The target is an acyl carrier protein from Actinomycetes, possibly just one domain of it: MPVVPAALDAATVDTAVKRLVIAESRLSVPVERVADDELLDGPLLTVSSFGLVGMLMSLEDELGTELPDDIFLGRPLKTVADLVEAVLGASTVVTDPR

The starting antibody Fv, with its heavy chain (HC) and light chain (LC) each numbered sequentially: VH: EVQLQESGAELMKPGASVKISCKATGYNFKYSRMEWIKQRPGHSLEWIGEIRPREGKTYYNEKVKGKVTFTADASSNTAYMQLSSLTSEDSAVYYCARSGSLSMYWGQGTTLTVSS VL: DIELTQSPATLSVTPGDSVSLSCRASQSVDLLLHWYQQKSHESPRLLIKYATTLESGIPSRFSGSGSGTDFTLSINSVETEDFGVYFCQQDFLVPLTFGGGTKLDIK

Co-folded model of the target and the binder:
Amino acid sequence: MPVVPAALDAATVDTAVKRLVIAESRLSVPVERVADDELLDGPLLTVSSFGLVGMLMSLEDELGTELPDDIFLGRPLKTVADLVEAVLGASTVVTDPR
Amino acid sequence: EVQLQESGAELMKPGASVKISCKATGYNFKYSRMEWIKQRPGHSLEWIGEIRPREGKTYYNEKVKGKVTFTADASSNTAYMQLSSLTSEDSAVYYCARSGSLSMYWGQGTTLTVSS
Amino acid sequence: DIELTQSPATLSVTPGDSVSLSCRASQSVDLLLHWYQQKSHESPRLLIKYATTLESGIPSRFSGSGSGTDFTLSINSVETEDFGVYFCQQDFLVPLTFGGGTKLDIK
């Protein structure tokens, strides 16, 4: 029986984003300790606007896909969850939701 | 304002089960971790485990495996901890606490007394 | 499990004194170390998050320092409302663990 996948698996995106924000912040904390509401630029993580741009290529490599160059344009990105949702939103272009 | 309101004190017999609730207001319940902590009189704080409502994931201290079950109801912003097979060693104050980067807040505590 | 060792166990001071409380982790917890105050018959109150970040609403006489394994909570000019027990807690690895506490007491 064939499986019809979504464009990107939500758990895979969640893990990839968390791994990359940890690396961008030069931390060695486990991925599972990064909360969904963690601020991208706050007391733990230090992901700047420029850091997000640099992360785009790394994110494409980790996910094995291409993402729009303007993926972050016009989005209020404050938390890790905001970033995950932006990536998931970009990956659903081929999905028929209903 | 962030608030965590726990259910009231419980007096239970050995062998029974109890369910403690923690109702959250003032933040997005879905995106924050909820910790459960035990404190016996004169003892340090002991982590029981956590629930992550967005993912439905739970983590338990190995020492309480099989005794404790966490659930959450996102529609009522309420987390639950069920303790089974109660013994006198379960007599303690139990706290829920929201954790994450924004703020850490503790409930007022639920006193559980297990007595024959 | 990551053990947190707090010292001293009890610290007796006069209001106006300045104090430092120590927390040592058995392995690195990076910045994931938090400080709490607990007064008798109350729930714990967060003072410092991520080793050095003062929680909103906490007086500036409180400060935190350290990273990795050695952490310090400092109280500049202790006030009578500061007496109670102080705990450190690591958030680096499950199971999350707490220090045994330092009781700050009136001399």

None of these binders was made or tested; their structures and binding effects are all predictions.

## Mutant 1

The edits are HC E50W and LC Y50N/L96D. In the starting design, our first template, HC E50 forms a salt bridge with target R33, which LC L96 grazes. LC Y50 hydrogen-bonds to target E38 and rests against P43 and L44.

The modelled interface deteriorates sharply, and no reliable binding pose emerges. Losing the salt bridge or the tyrosine's contacts could be responsible, but the effects cannot be separated.

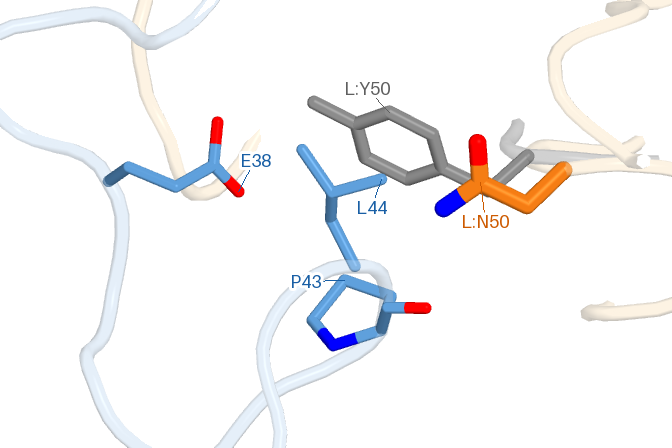
LC Y50N laid onto the template's pose, with the old side chain gray, the new one orange and target E38, P43 and L44 blue. In every panel, a dashed line is a polar contact in that particular model; the text counts only contacts that most of the models share.

## Mutant 2

HC R33K comes with LC Y50V/D91N. HC R33 hydrogen-bonds to the backbone of target R33 despite their like charges. LC D91 holds that target arginine through a salt bridge and a backbone hydrogen bond, while LC Y50 meets target E38, P43 and L44.

Binding is predicted to weaken greatly. The antibody cannot be placed with confidence, perhaps because asparagine lacks aspartate's charge and valine lacks tyrosine's reach.

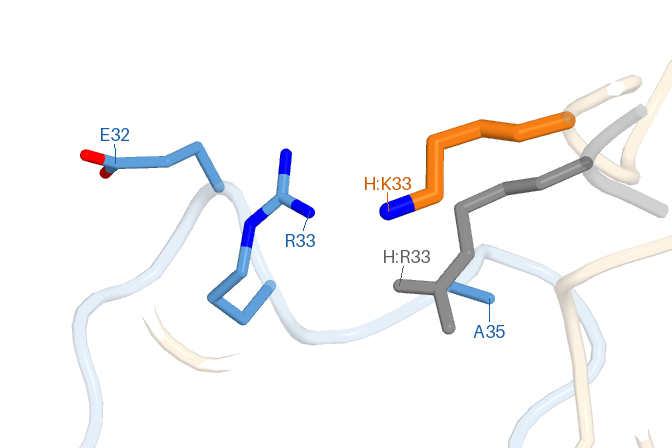
HC R33K beside target E32, R33 and A35.

## Mutant 3

This mutant combines HC Y59F with LC D30G/D91M. HC Y59 brushes target E32, LC D30 bonds to the backbone of target S28 and touches V29, and LC D91 pairs with target R33.

The modelled interface deteriorates. Neither HC F59 nor LC G30 keeps a steady contact. LC M91 retains the backbone hydrogen bond, which needs no particular side chain, but cannot form the salt bridge, a plausible part of the cost.

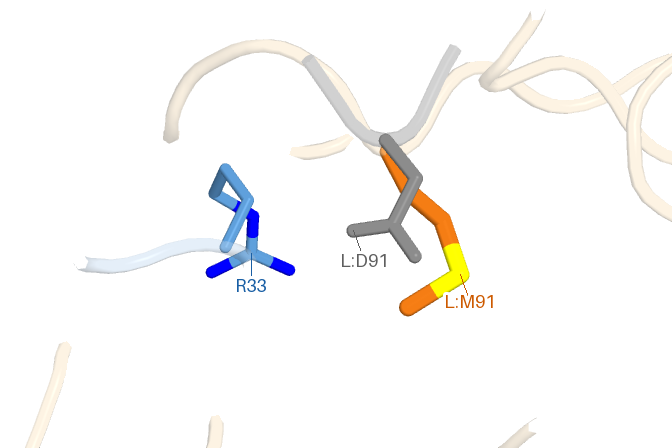
LC D91M beside target R33.

## Mutant 4

In HC Y31A/E50G/G100A, the tyrosine being replaced lies against target D36 and A81, the glutamate pairs with target R33, and the glycine skims target A35 and D37.

These edits are predicted to weaken binding severely, leaving no dependable pose. Trimming the large side chains probably sacrifices both packing and charge pairing, and alanine may crowd the space where glycine fitted.

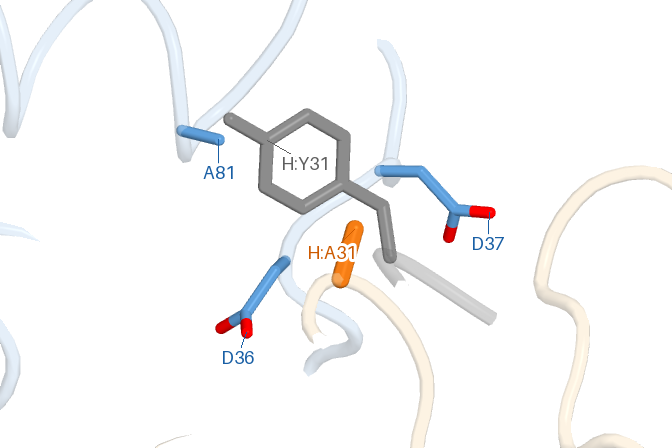
HC Y31A with target D36, D37 and A81.

## Mutant 5

Next come HC Y31W/Y59R and LC L96P. HC Y31 covers target D36 and A81, whereas HC Y59 and LC L96 only graze target E32 and R33, respectively.

Predicted binding weakens. HC W31 contacts target D36, V84 and E85, hydrogen-bonding to the last, and HC R52 gains salt bridges to target D14 and D36. However, HC R59 brings positive charge near target R33, and hydrogen bonds elsewhere are lost, including that from HC S32 to target D37. These costs may outweigh the gains.

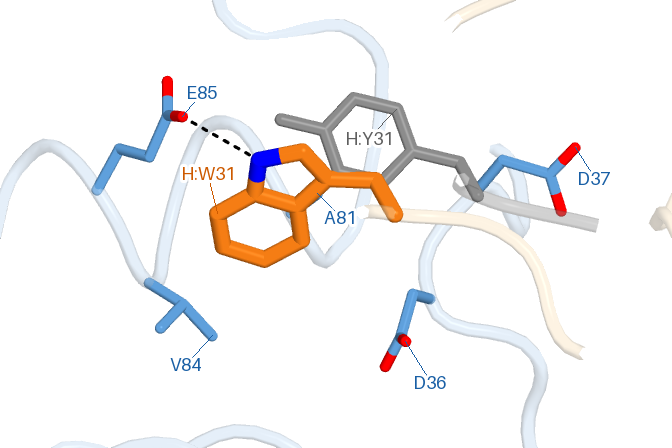
HC Y31W among target D36, D37, A81, V84 and E85.

## Mutant 6

The edits are LC D30I/L31G/L93N. LC D30 engages target S28 and V29, LC L31 lightly touches target P43, and LC L93 has no steady partner.

The modelled interface is about as good as before, so the template stays. LC I30 keeps the contact with target V29 but not the hydrogen bond, LC G31 loses touch, and LC N93 grazes target P30 and R33. HC Y59 settles against target E32. Small gains and losses seem to cancel.

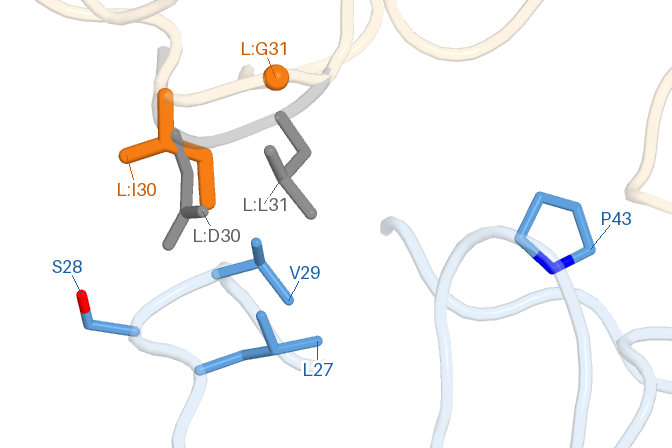
LC D30I/L31G near target L27, S28, V29 and P43.

## Mutant 7

HC R98I is joined by LC D30I/E55D. HC R98 forms a salt bridge with target D37, LC D30 contacts target S28 and V29, and LC E55 makes no lasting contact.

The modelled interface improves greatly, and this mutant becomes the template. HC I98 and LC D55 have no steady target partner, while LC I30 leans on target S28. HC Y27 now lies against target D37 and hydrogen-bonds to it as HC S32 lets go. HC R52 gains a bond to the backbone of target V34, and HC R33 loses its bond to target R33.

Since LC D30I also appeared in the neutral mutant 6, a rearrangement around target D37 is a tempting explanation, though no edit is isolated.

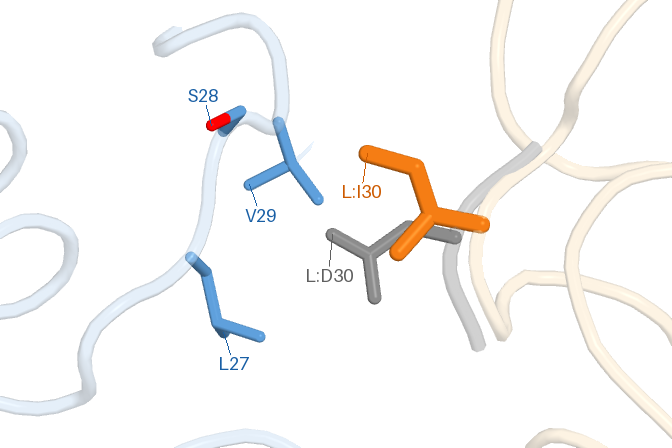
LC D30I next to target L27, S28 and V29.

## Mutant 8

The new template receives LC L32I/Y50L/F92I/V94D. LC L32 and F92 both touch target V29, with the phenylalanine also covering P30. LC Y50 meets target E38, P43 and L44, and LC V94 grazes target R33.

Binding is predicted to weaken drastically, with no trustworthy pose. Hydrophobic character alone may not be enough here, since leucine and isoleucine cannot reproduce a flat aromatic face.

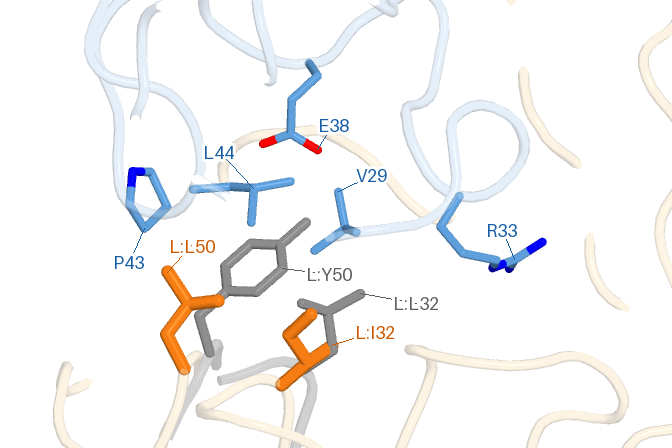
LC L32I/Y50L laid onto the template's pose, with target V29, R33, E38, P43 and L44.

## Mutant 9

HC R33W accompanies LC L32E/Y50L. HC R33 rests on target A35 near target R33, LC L32 touches target V29, and LC Y50 spans target E38, P43 and L44.

The modelled interface deteriorates badly, and the antibody's placement is uncertain. A charge beside a nonpolar valine, a bulky tryptophan and the missing tyrosine are all possible causes.

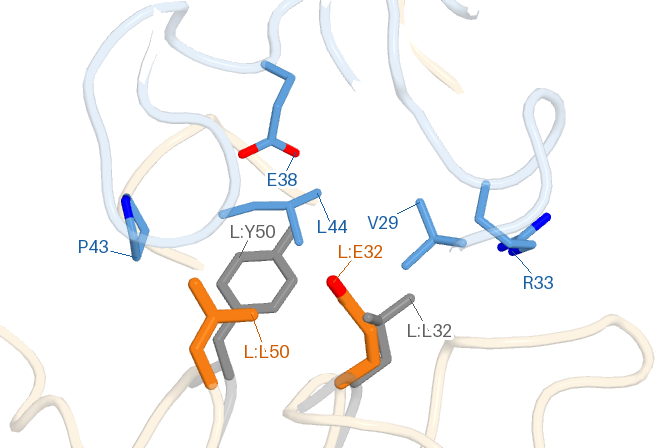
LC L32E/Y50L laid onto the template's pose, with target V29, R33, E38, P43 and L44.

## Mutant 10

The edits are HC Y31F/E55K and LC L32F. HC Y31 lies against target D36 and A81, and LC L32 against target V29. HC E55 forms a salt bridge with target K18 but also sits near the acidic D14 and D36.

Predicted binding weakens sharply. Both phenylalanines keep the old contacts and add others, but HC K55 only brushes target D14, and HC E50, R52 and R54 each lose an interaction. The charge reversal may cost more at target K18 than it relieves near the aspartates.

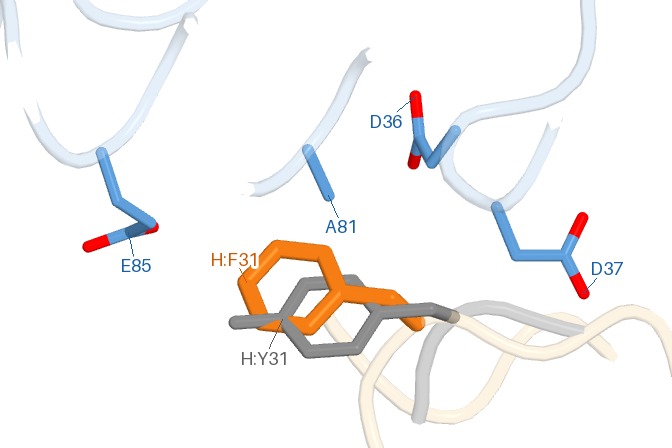
HC Y31F with target D36, D37, A81 and E85.

## Mutant 11

HC R52D/I98R/L102P and LC I30D include the return of two starting residues. HC R52 bonds to the backbone of target E32 and V34, HC I98 has no steady contact, HC L102 covers target L39 and P43, and LC I30 touches target S28.

The modelled interface deteriorates. HC R98 regains its salt bridge to target D37 and LC D30 bonds to target S28, but HC D52 and P102 disengage. HC Y27 also leaves target D37, which suggests that it competes with HC R98 for that aspartate.

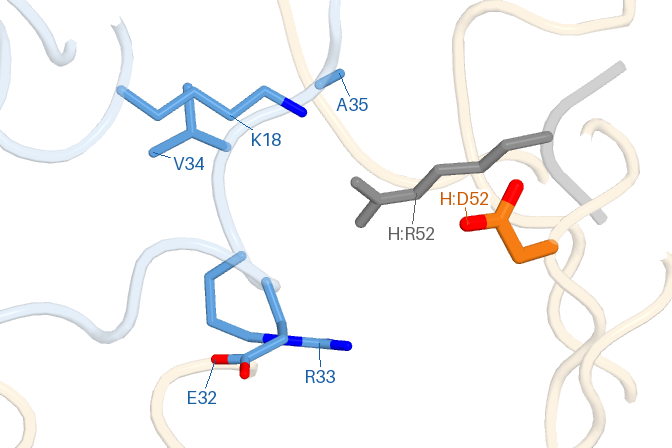
HC R52D near target K18, E32, R33, V34 and A35.

## Mutant 12

HC R52I/R54K/E55L alters a single loop, CDR-H2. HC R52 bonds to the backbone of target E32 and V34, HC R54 forms salt bridges with target D14 and D36, and HC E55 pairs with target K18.

Together, the edits are predicted to weaken binding greatly, and no convincing pose remains. The loop probably depends on its polar groups, which isoleucine and leucine lack and lysine only partly replaces.

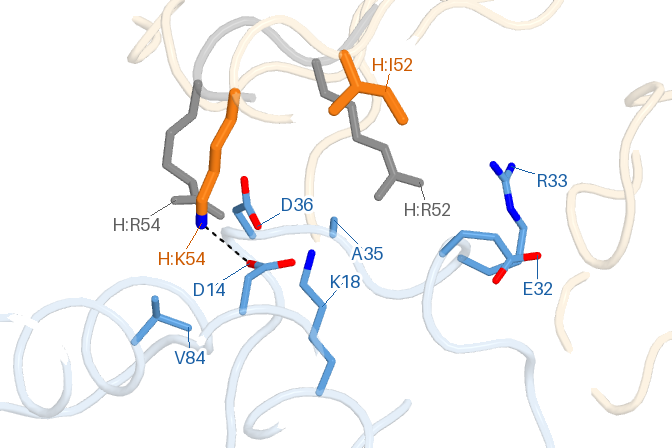
HC R52I/R54K among target D14, K18, E32, R33, A35, D36 and V84.

## Mutant 13

This mutant carries HC Y27F/Y59H and LC L31V/F92R. HC Y27 hydrogen-bonds to target D37, and HC Y59 lies against target E32. LC L31 skims target L27, P43 and L44, while LC F92 covers target V29 and P30.

The modelled interface deteriorates steeply. HC H59 and LC V31 change little in their contacts, but HC F27, lacking the hydroxyl, leaves target D37. LC R92 trades nonpolar packing for hydrogen bonds to target S28. Either loss could matter.

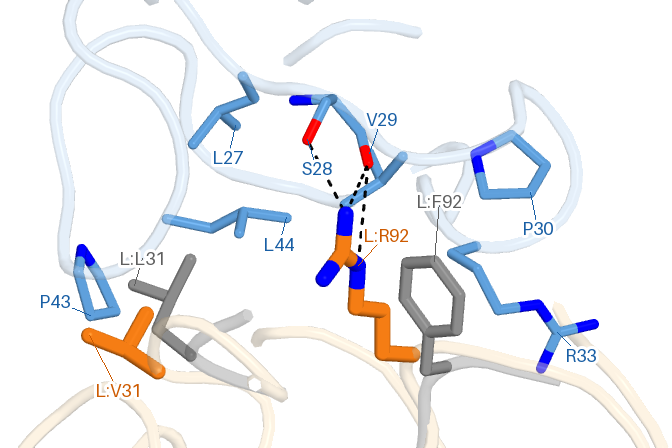
LC L31V/F92R with target L27, S28, V29, P30, R33, P43 and L44.

## Mutant 14

HC K30T/L102E/S103D is paired with LC L93N. HC L102 rests on target L39 and P43, HC K30 and S103 have no steady contacts, and LC L93 just reaches target P30.

These edits are predicted to strengthen binding, and all pass into the template. HC E102 keeps leucine's contacts, presumably through its methylene groups, and LC N93 sits more firmly on target P30. HC T30 and D103 find no steady partner.

Elsewhere, HC Y31 gains a backbone-to-backbone hydrogen bond with target D37, and HC R52 and E55 settle against target A35 and D36, respectively, while HC E50 loses its salt bridge. The benefit may come from a shift in overall fit.

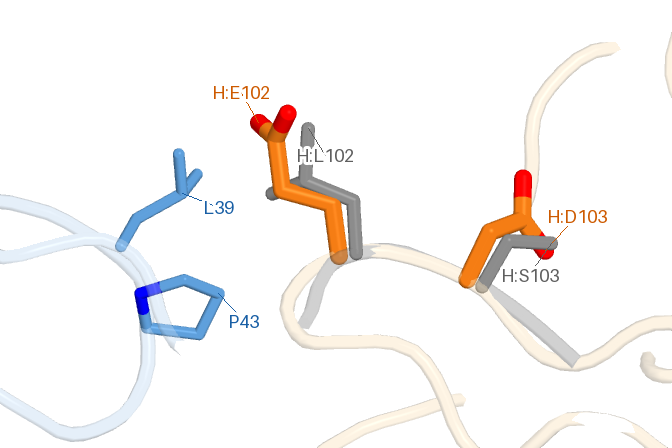
HC L102E/S103D beside target L39 and P43.

## Mutant 15

The updated template takes HC Y59S/S99A/E102D and LC Y50F. HC Y59 touches target E32, HC S99 grazes target D37, and HC E102 lies on target L39 and P43. LC Y50 now rests only on target P43.

The modelled interface deteriorates severely, with no reliable pose to explain why. Most of these edits look conservative, but each removes atoms, and the losses may add up.

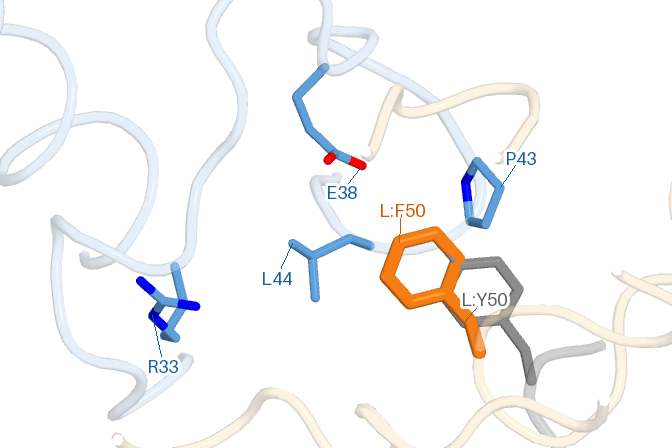
LC Y50F near target R33, E38, P43 and L44.

## Mutant 16

The edits are HC R52Q/Y59I and LC Y50V. HC R52 bonds to the backbone of target E32 and V34 and lies against A35. HC Y59 touches target E32, and LC Y50 touches target P43.

Binding is predicted to weaken greatly. LC V50 still reaches target P43, but HC Q52 merely brushes target D36, HC I59 disengages, and HC E55 loses target K18. HC E50 recovers its salt bridge without rescuing the design. Glutamine may be too short to take over arginine's backbone contacts.

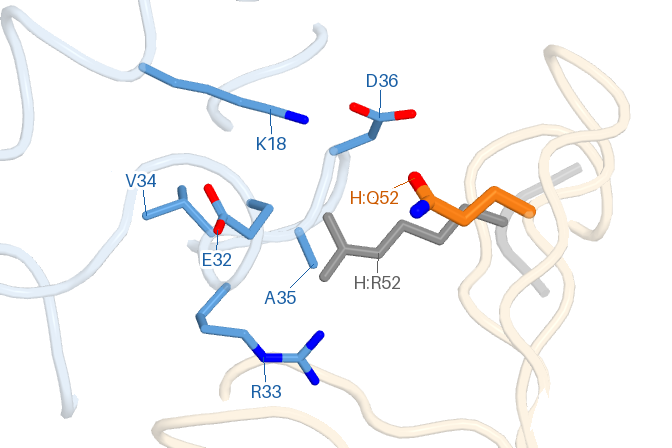
HC R52Q with target K18, E32, R33, V34, A35 and D36.

## Mutant 17

HC Y27K/R54H comes with LC F92S. HC Y27 bonds to and lies against target D37, HC R54 rests on target D36, and LC F92 covers target V29 and P30.

The modelled interface deteriorates sharply, even though HC K27 forms a salt bridge with target D37 and HC H54 hydrogen-bonds to target D36. LC S92 only grazes target P30 and R33, and LC N93 loses its packing on that proline. The new polar contacts apparently cannot repay the lost aromatic surfaces.

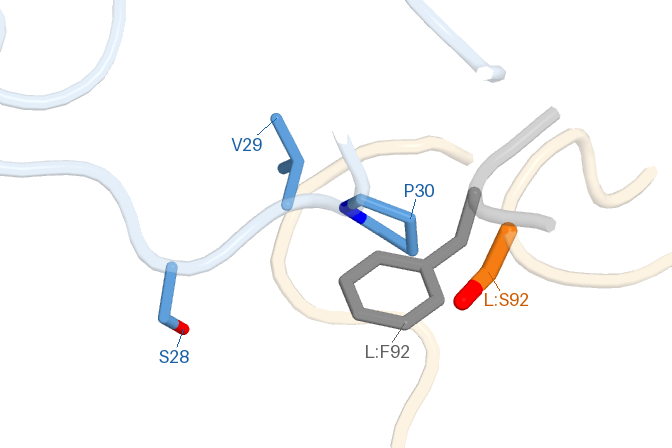
LC F92S beside target S28, V29 and P30.

## What the predictions favor

The best design is mutant 14, whose modelled interface is confidently placed and greatly improved over the start. It carries HC K30T/R98I/L102E/S103D and LC D30I/E55D/L93N: VH: EVQLQESGAELMKPGASVKISCKATGYNFTYSRMEWIKQRPGHSLEWIGEIRPREGKTYYNEKVKGKVTFTADASSNTAYMQLSSLTSEDSAVYYCAISGSEDMYWGQGTTLTVSS VL: DIELTQSPATLSVTPGDSVSLSCRASQSVILLLHWYQQKSHESPRLLIKYATTLDSGIPSRFSGSGSGTDFTLSINSVETEDFGVYFCQQDFNVPLTFGGGTKLDIK

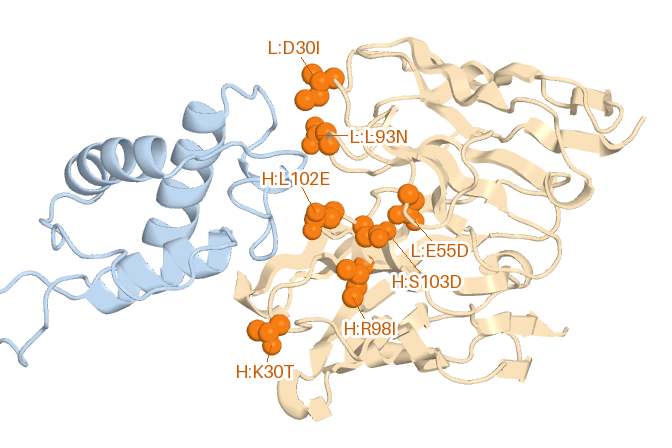
The whole final complex, with the target pale blue, the binder pale orange and side chains that differ from the start as orange spheres.

Because edits always came in groups, preferences at single positions are inferences. Along the target's polar stretch from E32 to D37, the predictions favor long or aromatic side chains that combine packing with hydrogen bonding. These include arginine at HC 52 for the backbone of target E32 and V34, tyrosines at HC 27 and 31 around target D36 and D37, and arginines at HC 33 and 54 against target A35 and D36. Acidic residues suit LC 91, facing target R33, and HC 55, facing target K18.

On the target's nonpolar loop residues, the predictions favor aromatic rings: phenylalanine at LC 92 over target V29 and P30, and tyrosine at LC 50 over target P43. HC 102 appears to need enough length to reach target L39 and P43, which leucine and glutamate both provide, while HC S101 hydrogen-bonds to target E38 and the L39 backbone.

The predictions argue against removing these rings, shortening HC R52, neutralizing LC D91 or placing positive charge at HC 55 or 59. Nor does a salt bridge guarantee a better design: both improved templates have isoleucine at HC 98, with HC Y27 engaging target D37 in place of the original arginine.